The target is acyl-coenzyme A thioesterase 13 from the Salpingoecidae, or possibly one domain of it. The site is a largely hydrophobic surface formed by helices, bordered by strands and a loop bearing charged residues.

Target sequence: MTSFIQRVAKLGANALLGVFTSSGGFDGAFKELRVVAIKAGSVTATLPVTKPLCNSYGTLHGGAAATLVDIVGTMALLTKDPRRAGVSVDINTSYLRAAKEGEELLITGQVLKTGKKLGFTQVDIARKSDNEVLVTGRHTKAL

Starting binder, a 77-residue minibinder: DDDDDIFEVIFYDKDGKELEREETTNKYEALLVAGLFFWLNGGAVEIIYRSGDKEKTFRIDPDSEDDDVDFEVIFNN

Predicted complex (target, then binder):
């Protein structure tokens, strides 16, 4: 088995993200999260909606959506300052439309503002096939 | 005039030994990779920025008290 550090070093941001998502209670469910664009204060990722991410209705679990707001928003913050992942103060999510099992998500995290003590991000979760926004979230972190 | 900016990211274990290094021309990828490693592992990470004959090093260290260093200075010289 390749060591954690060797995997990280050879596979870039997506390998690091894979290891990060394997370290918590939702670890396996987010293993297919892939970063597809990185720029100043912004990270875009994709994620297929697989069964472990779904509620009993076969749609993306509200908690999974909130987790994506946390992860992708934090990644956007790290593009501004890699030392300041911070600690969540609040996460506000609005569930506009259901995402169904089998759909692919396009998730864009964007830094709205950073100060010395607080970071503010917005994360939009869209259906990749038609770009319809399914969930939008705001995330305040203590830095 | 060197238009090819190079960012080298060096990962360290808890004993300060170099584990691996990566190279990219994408500034924000270097920052994200360094940030993810530090967030996930808490080990030290260095980013070495090279542009022509300029070289700047930015270090993230869990035990450092050098919080006043603005990492943007690496990329504005």
């Amino acid at each position: 088995m390749t060591s954690f550090i060797q995997r990280v070093a050879k596979l870039g941001a997506n390998a690091l993200l894979g290891v990060f998502t394997s370290s918590g209670g939702f670890d396996g469910a987010f293993k297919e999260l892939r970063v597809v664009a990185i720029k100043a204060g912004s990270v875009t990722a994709t994620l297929p909606v697989t069964k472990p991410l779904c509620n009993s209705y076969g749609t993306l679990h509200g908690g999974a959506a909130a987790t994506l707001v946390d992860i992708v928003g934090t990644m956007a913050l790290l593009t501004k300052d890699p030392r300041r992942a911070g600690v969540s103060v609040d996460i506000n999510t609005s569930y506009l439309r259901a995402a169904k099992e089998g759909e692919e998500l396009l998730i864009t995290g964007q830094v709205l503002k950073t100060g010395k003590k607080l970071g503010f991000t917005q994360v939009d979760i869209a259906r990749k096939s038609d770009n319809e926004v399914l969930v939008t979230g705001r995330h305040t972190k203590a830095l | 005039d060197d238009d090819d900016d190079i960012f080298e990211v060096i990962f360290y274990d808890k004993d300060g030994k170099e584990l691996e290094r990566e190279e990219t021309t994408n500034k924000y990828e270097a920052l994200l990779v360094a940030g993810l490693f530090f967030w996930l592992n808490g080990g030290a990470v260095e980013i070495i920025y090279r542009s022509g004959d300029k070289e700047k090093t930015f270090r993230i260290d869990p035990d450092s008290e050098d919080d006043d260093v603005d990492f943007e200075v690496i990329f504005n010289n």

The binder lays its helix across target A13, L16, M75 and L78, while its fourth strand and a following loop meet target D81, P82 and R83. Each design edits the incumbent, the best binder so far, and is compared with it. All structures and binding effects here come from computation, not measurement.

The first design is L31E+L32R, in the binder's helix. L31 rests on target T79 and P82, and L32 sits among target A13, I38, M75 and L78. Predicted binding deteriorates sharply, and no reliable pose emerges. Burying charges on this nonpolar surface is probably costly, though the two effects cannot be separated. The starting binder remains the incumbent.

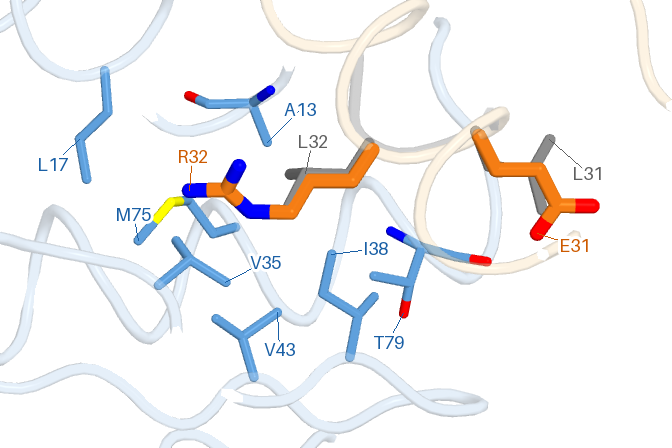
L31E+L32R laid onto the earlier pose near target A13, I38, M75 and T79, with old side chains gray, new ones orange and target residues blue. The close-ups each come from a single predicted structure, whose polar contacts are dashed; the text follows the consensus of the predictions, so the two can differ.

Next comes L32M+L36K+I60V. Besides L32, it replaces helix residue L36, which touches target A13, L16, M75 and L78, and strand residue I60, which touches target P82 and R83. The prediction is a large regression from the incumbent, again without a dependable pose. Methionine and valine remain hydrophobic, so the lysine is the natural suspect, but altered shape at the other positions may matter too.

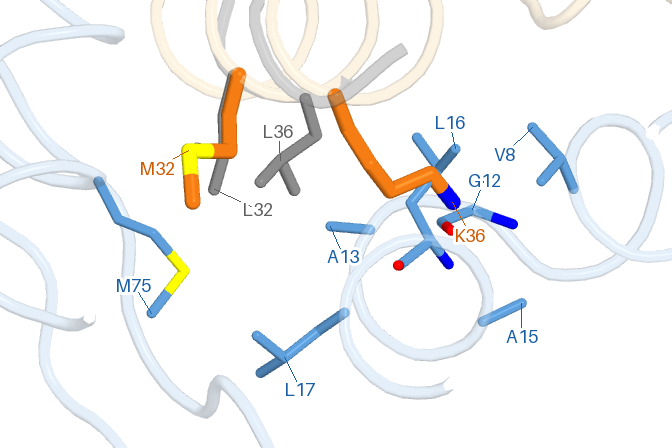
L32M and L36K laid onto the earlier pose near target A13, L16, L17 and M75.

L31F+I47E changes the leucine on target T79 and P82 and a third-strand isoleucine that grazes P82. The pair is worth a look because it impairs modelled binding. Binder F31 keeps both contacts and adds target K80, E47 has no lasting partner, and binder Y28 loses target I38. The ring may crowd its neighbors, or the glutamate may disturb the binder's own packing.

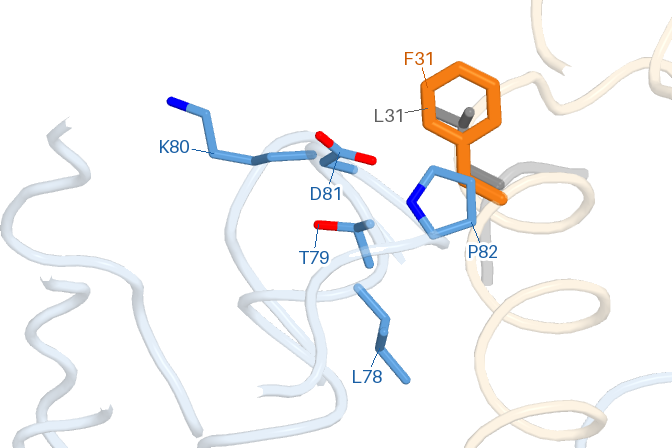
L31F beside target T79, K80 and P82.

In W39L+F71L, the helix tryptophan starts on target T74 and A85, and the loop phenylalanine on target D81 and P82. Predicted binding remains comparable, so the incumbent stays. L39 keeps only A85, while L71 keeps both partners. The pose shifts, trading contacts with target A9 for others, including a salt bridge from binder E20 to target R7, which may offset the smaller side chains.

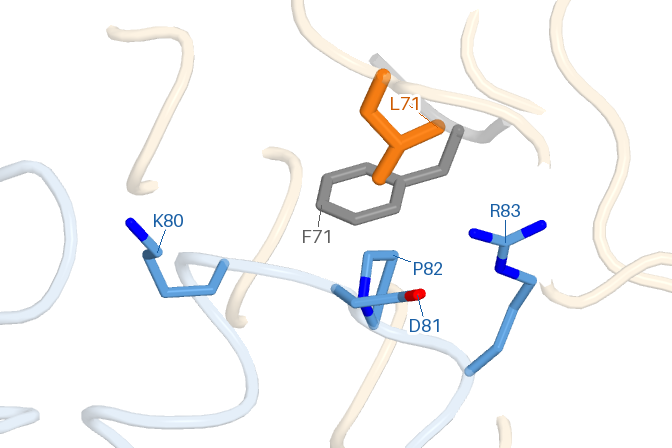
F71L beside target D81, P82 and R83.

Now consider E22V+D66Y. E22, in the binder's second strand, touches target A9 and hydrogen-bonds to the backbone of target K10, while loop residue D66 has no regular partner. The computed result is an improvement on the incumbent. V22 retains A9 without the hydrogen bond, and binder Y66 and V69 now lie against target R83. Valine suits a strand, and a ring can cover arginine's long side chain, so either edit could help. Both are carried forward.

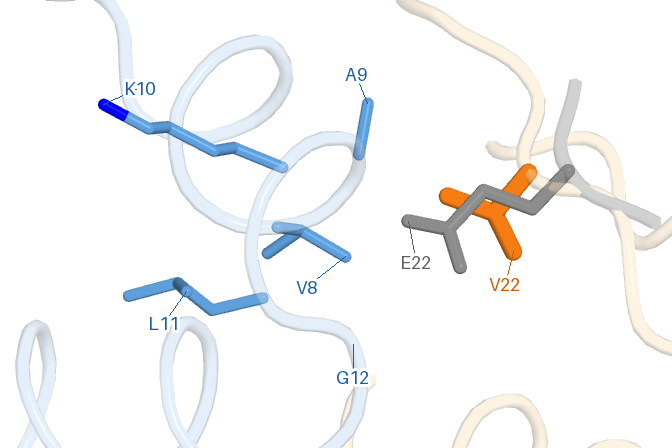
E22V beside target A9, K10 and L11.

W39M+N41L alters the helix at the tryptophan on target T74 and A85 and at an asparagine that brushes target F4. This design is expected to weaken binding. M39 touches target L78 and A85, and L41 reaches target I5, but binder V69 and F71 lose target R83. That loss may outweigh the new hydrophobic contacts, and the edits are dropped.

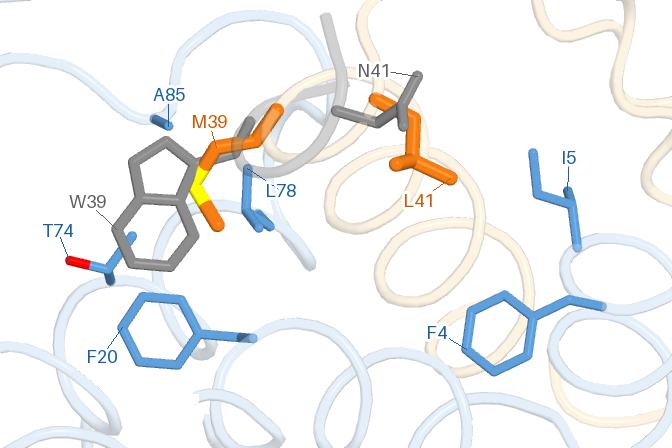
W39M and N41L among target F4, I5, T74, L78 and A85.

L36V+W39Y shrinks two helix residues, the leucine now on target L16, M75 and L78 and the same tryptophan. Modelled binding stays about level, and neither edit is kept. V36 holds only L16, while Y39 exchanges target T74 for F20 and retains A85. Position 36 apparently tolerates a smaller nonpolar side chain, at least with this partner.

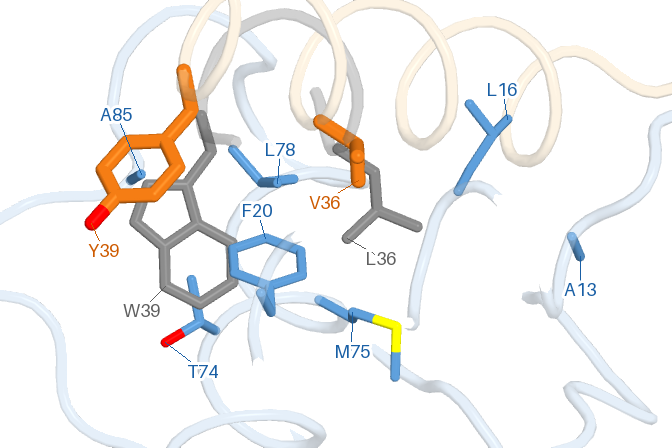
L36V and W39Y among target L16, F20, M75 and A85.

E20G+L40K+F58Y spans three parts of the binder. Strand residue E20 touches target A9, helix residue L40 touches target F20, and F58 in the fourth strand lies on target R83. The prediction is an advance on the incumbent. G20 gives up its contact, K40 still rests on F20, presumably through its hydrocarbon stem, and Y58 hydrogen-bonds to R83. Binder L36 also gains target L17. The added hydroxyl is an appealing explanation, but no design isolates it. All three edits join the incumbent.

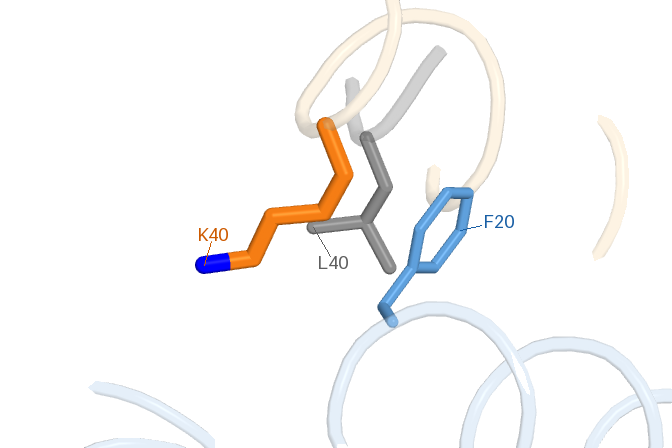
L40K beside target F20.

D67N+E72V changes the binder's loop. D67 forms a salt bridge and a backbone hydrogen bond with target R83, whereas E72 only skims target A40 and K80. The pair is instructive because it reduces predicted binding. Neither new residue holds a contact, and binder Y58 loses its hydrogen bond to R83. Asparagine has roughly aspartate's shape without its charge, so losing the ion pair is a likely cause.

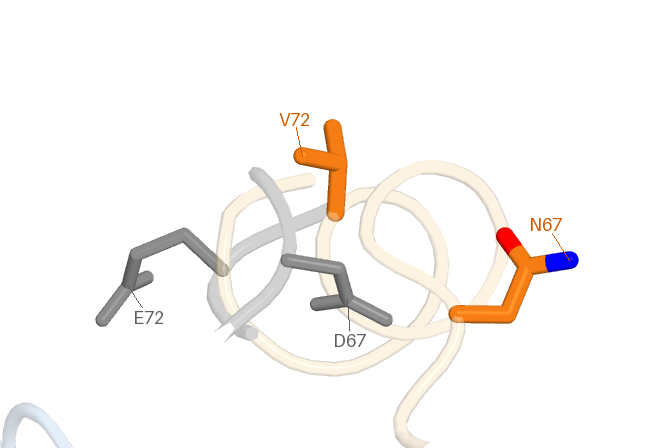
D67N and E72V, with the old binder laid onto the new pose and no target residue near enough to draw.

F11W+V33L+F37I works around target L16. Binder F11, in the first strand, touches it, helix residue V33 touches it along with target G12 and A13, and F37 grazes it and target F20. Computed binding is comparable, and the incumbent stands. W11 loses contact, L33 keeps A13 and L16, and I37 settles on L16. This patch seems to accept several hydrophobic shapes.

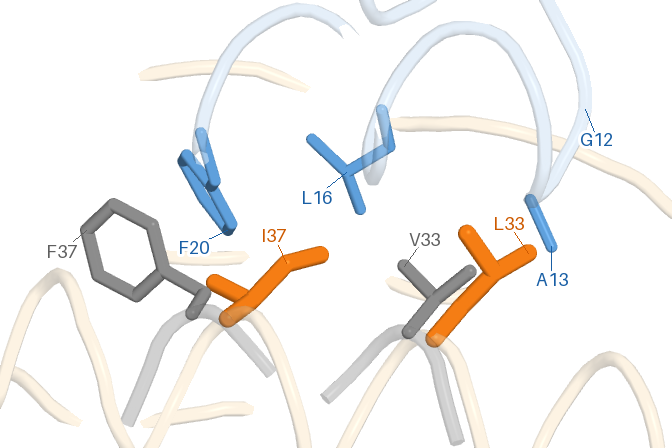
V33L and F37I near target G12, A13, L16 and F20.

F11W+F71L again replaces the phenylalanine on target L16, along with the one now spanning target D81, P82 and R83. The model reports a regression from the incumbent. W11 has no stable contact and L71 keeps only P82. The pose shifts, breaking binder Y58's hydrogen bond and D67's salt bridge to target R83. Each edit has appeared in a neutral design, so context matters, and here the ring at 71 may support the arrangement around the arginine.

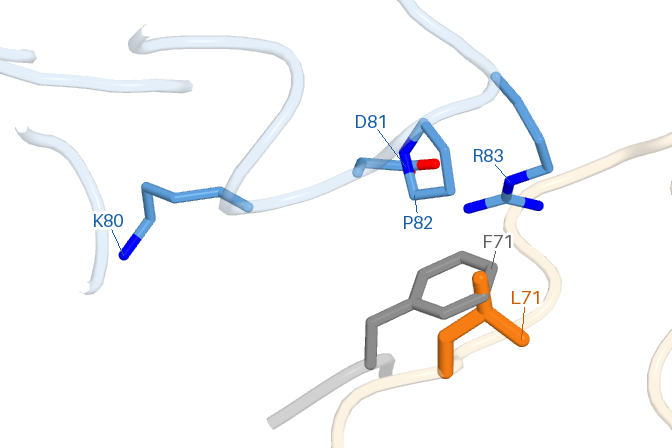
F71L beside target K80, D81, P82 and R83.

V69A+E72Y edits two loop residues with only glancing contacts, V69 with target R83 and E72 with target A40 and K80. The pair is predicted to impair binding. Neither replacement engages the target, and binder D67 and F71 both lose their hold on R83. Residues that hardly meet the target may still position those that do.

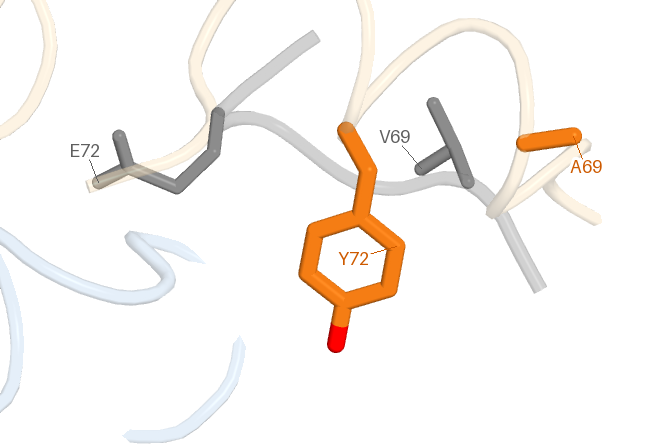
V69A and E72Y, with the old binder laid onto the new pose and no target residue within drawing range.

E23Q+L32E changes a second-strand glutamate on target I5 and the leucine among target A13, I38, M75 and L78. Predicted binding deteriorates greatly, leaving no trustworthy pose. A carboxylate in this hydrophobic pocket is the likelier culprit. Arginine, methionine and glutamate at 32 have all accompanied large losses, suggesting that shape matters as well as polarity, though none is tested alone.

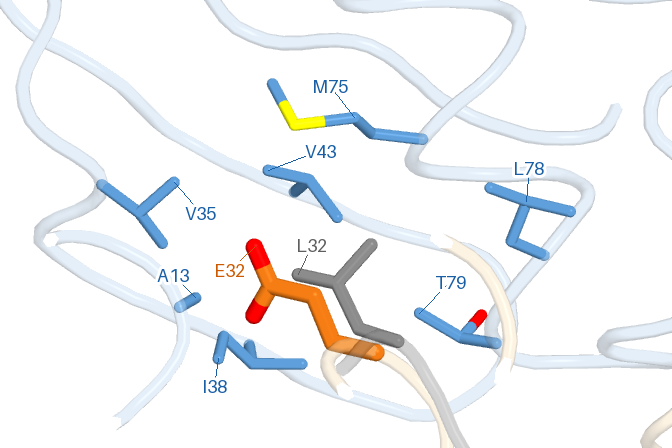
L32E laid onto the earlier pose among target A13, I38, M75 and L78.

E23A+V33M trims the glutamate on target I5 and lengthens the valine on target G12, A13 and L16. The computed result is no real change from the incumbent. A23 loses its contact, while M33 keeps all three, and binder F11 and F37 pick up contacts along the target's first helices. The I5 contact looks dispensable, unless these gains compensate for it.

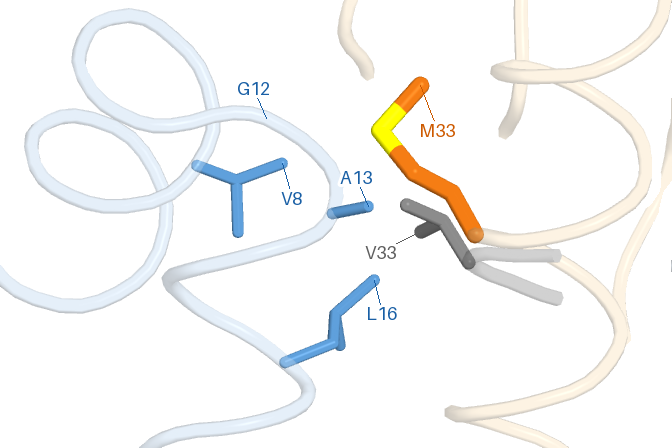
V33M beside target G12, A13 and L16.

E23T+F37Y replaces that glutamate again, plus the helix phenylalanine that brushes target L16 and F20. The design is of interest because it leaves predicted binding about where it is. T23 makes no sustained contact, and Y37 is as peripheral as its predecessor. Both positions appear permissive, and the incumbent is retained.

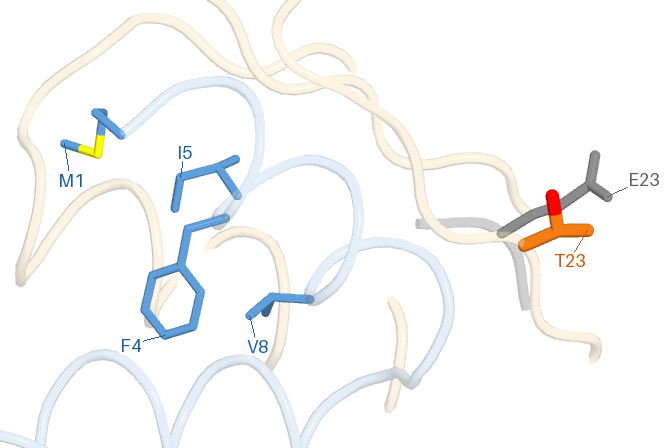
E23T near target F4, I5 and V8.

E23D+F71N shortens the glutamate on target I5 and puts a small polar residue in place of the ring on target D81, P82 and R83. Modelled binding deteriorates. Neither new residue keeps a contact, and binder Y58's hydrogen bond and D67's salt bridge to target R83 disappear. Since other designs lose the I5 contact without evident cost, F71N is the more probable cause.

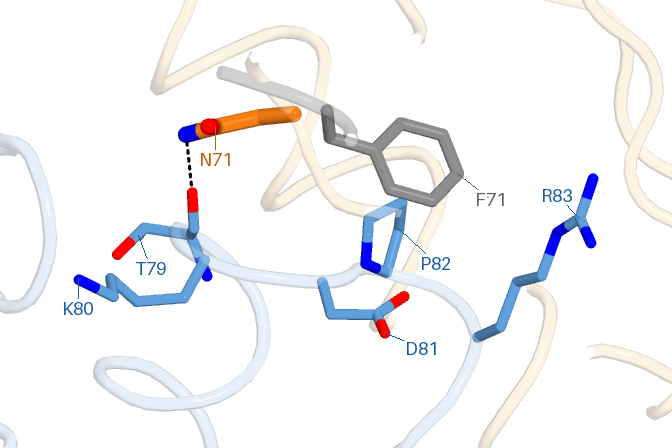
F71N beside target D81, P82 and R83.

The best design overall is therefore the incumbent carrying E20G+E22V+L40K+F58Y+D66Y. It is predicted to bind far better than the starting binder, with a confidently modelled interface.

Final binder: DDDDDIFEVIFYDKDGKELGRVETTNKYEALLVAGLFFWKNGGAVEIIYRSGDKEKTYRIDPDSEYDDVDFEVIFNN

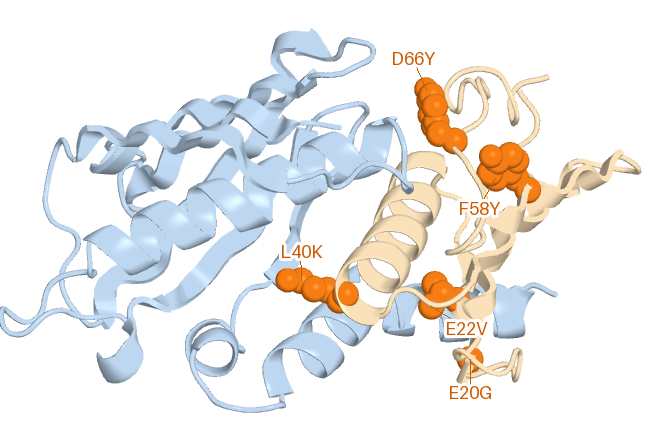
The whole final complex, with the target pale blue, the binder pale orange and side chains that differ from the start as orange spheres.

The predictions favor a hydrophobic helix face centered on binder L32, set among target A13, I38, M75 and L78. They favor keeping L31 beside it and nonpolar side chains at 33 and 36, with some freedom of size at those two. Binder position 39 accepts tryptophan, tyrosine or leucine in the combinations tried, while 23 and 37 seem forgiving. Valine at 22, glycine at 20 and lysine at 40 belong to the favored design, though their separate contributions are unknown.

The other anchor is target R83 with its neighboring P82. Here the predictions favor aspartate at binder position 67 for the salt bridge, tyrosine at 58 for the hydrogen bond, and aromatic rings at 66 and 71, alongside the existing F38 and I60. They argue against charges at 31, 32 or 36, a small polar residue at 71, and loop edits that loosen the hold on target R83, even at positions that scarcely touch the target themselves.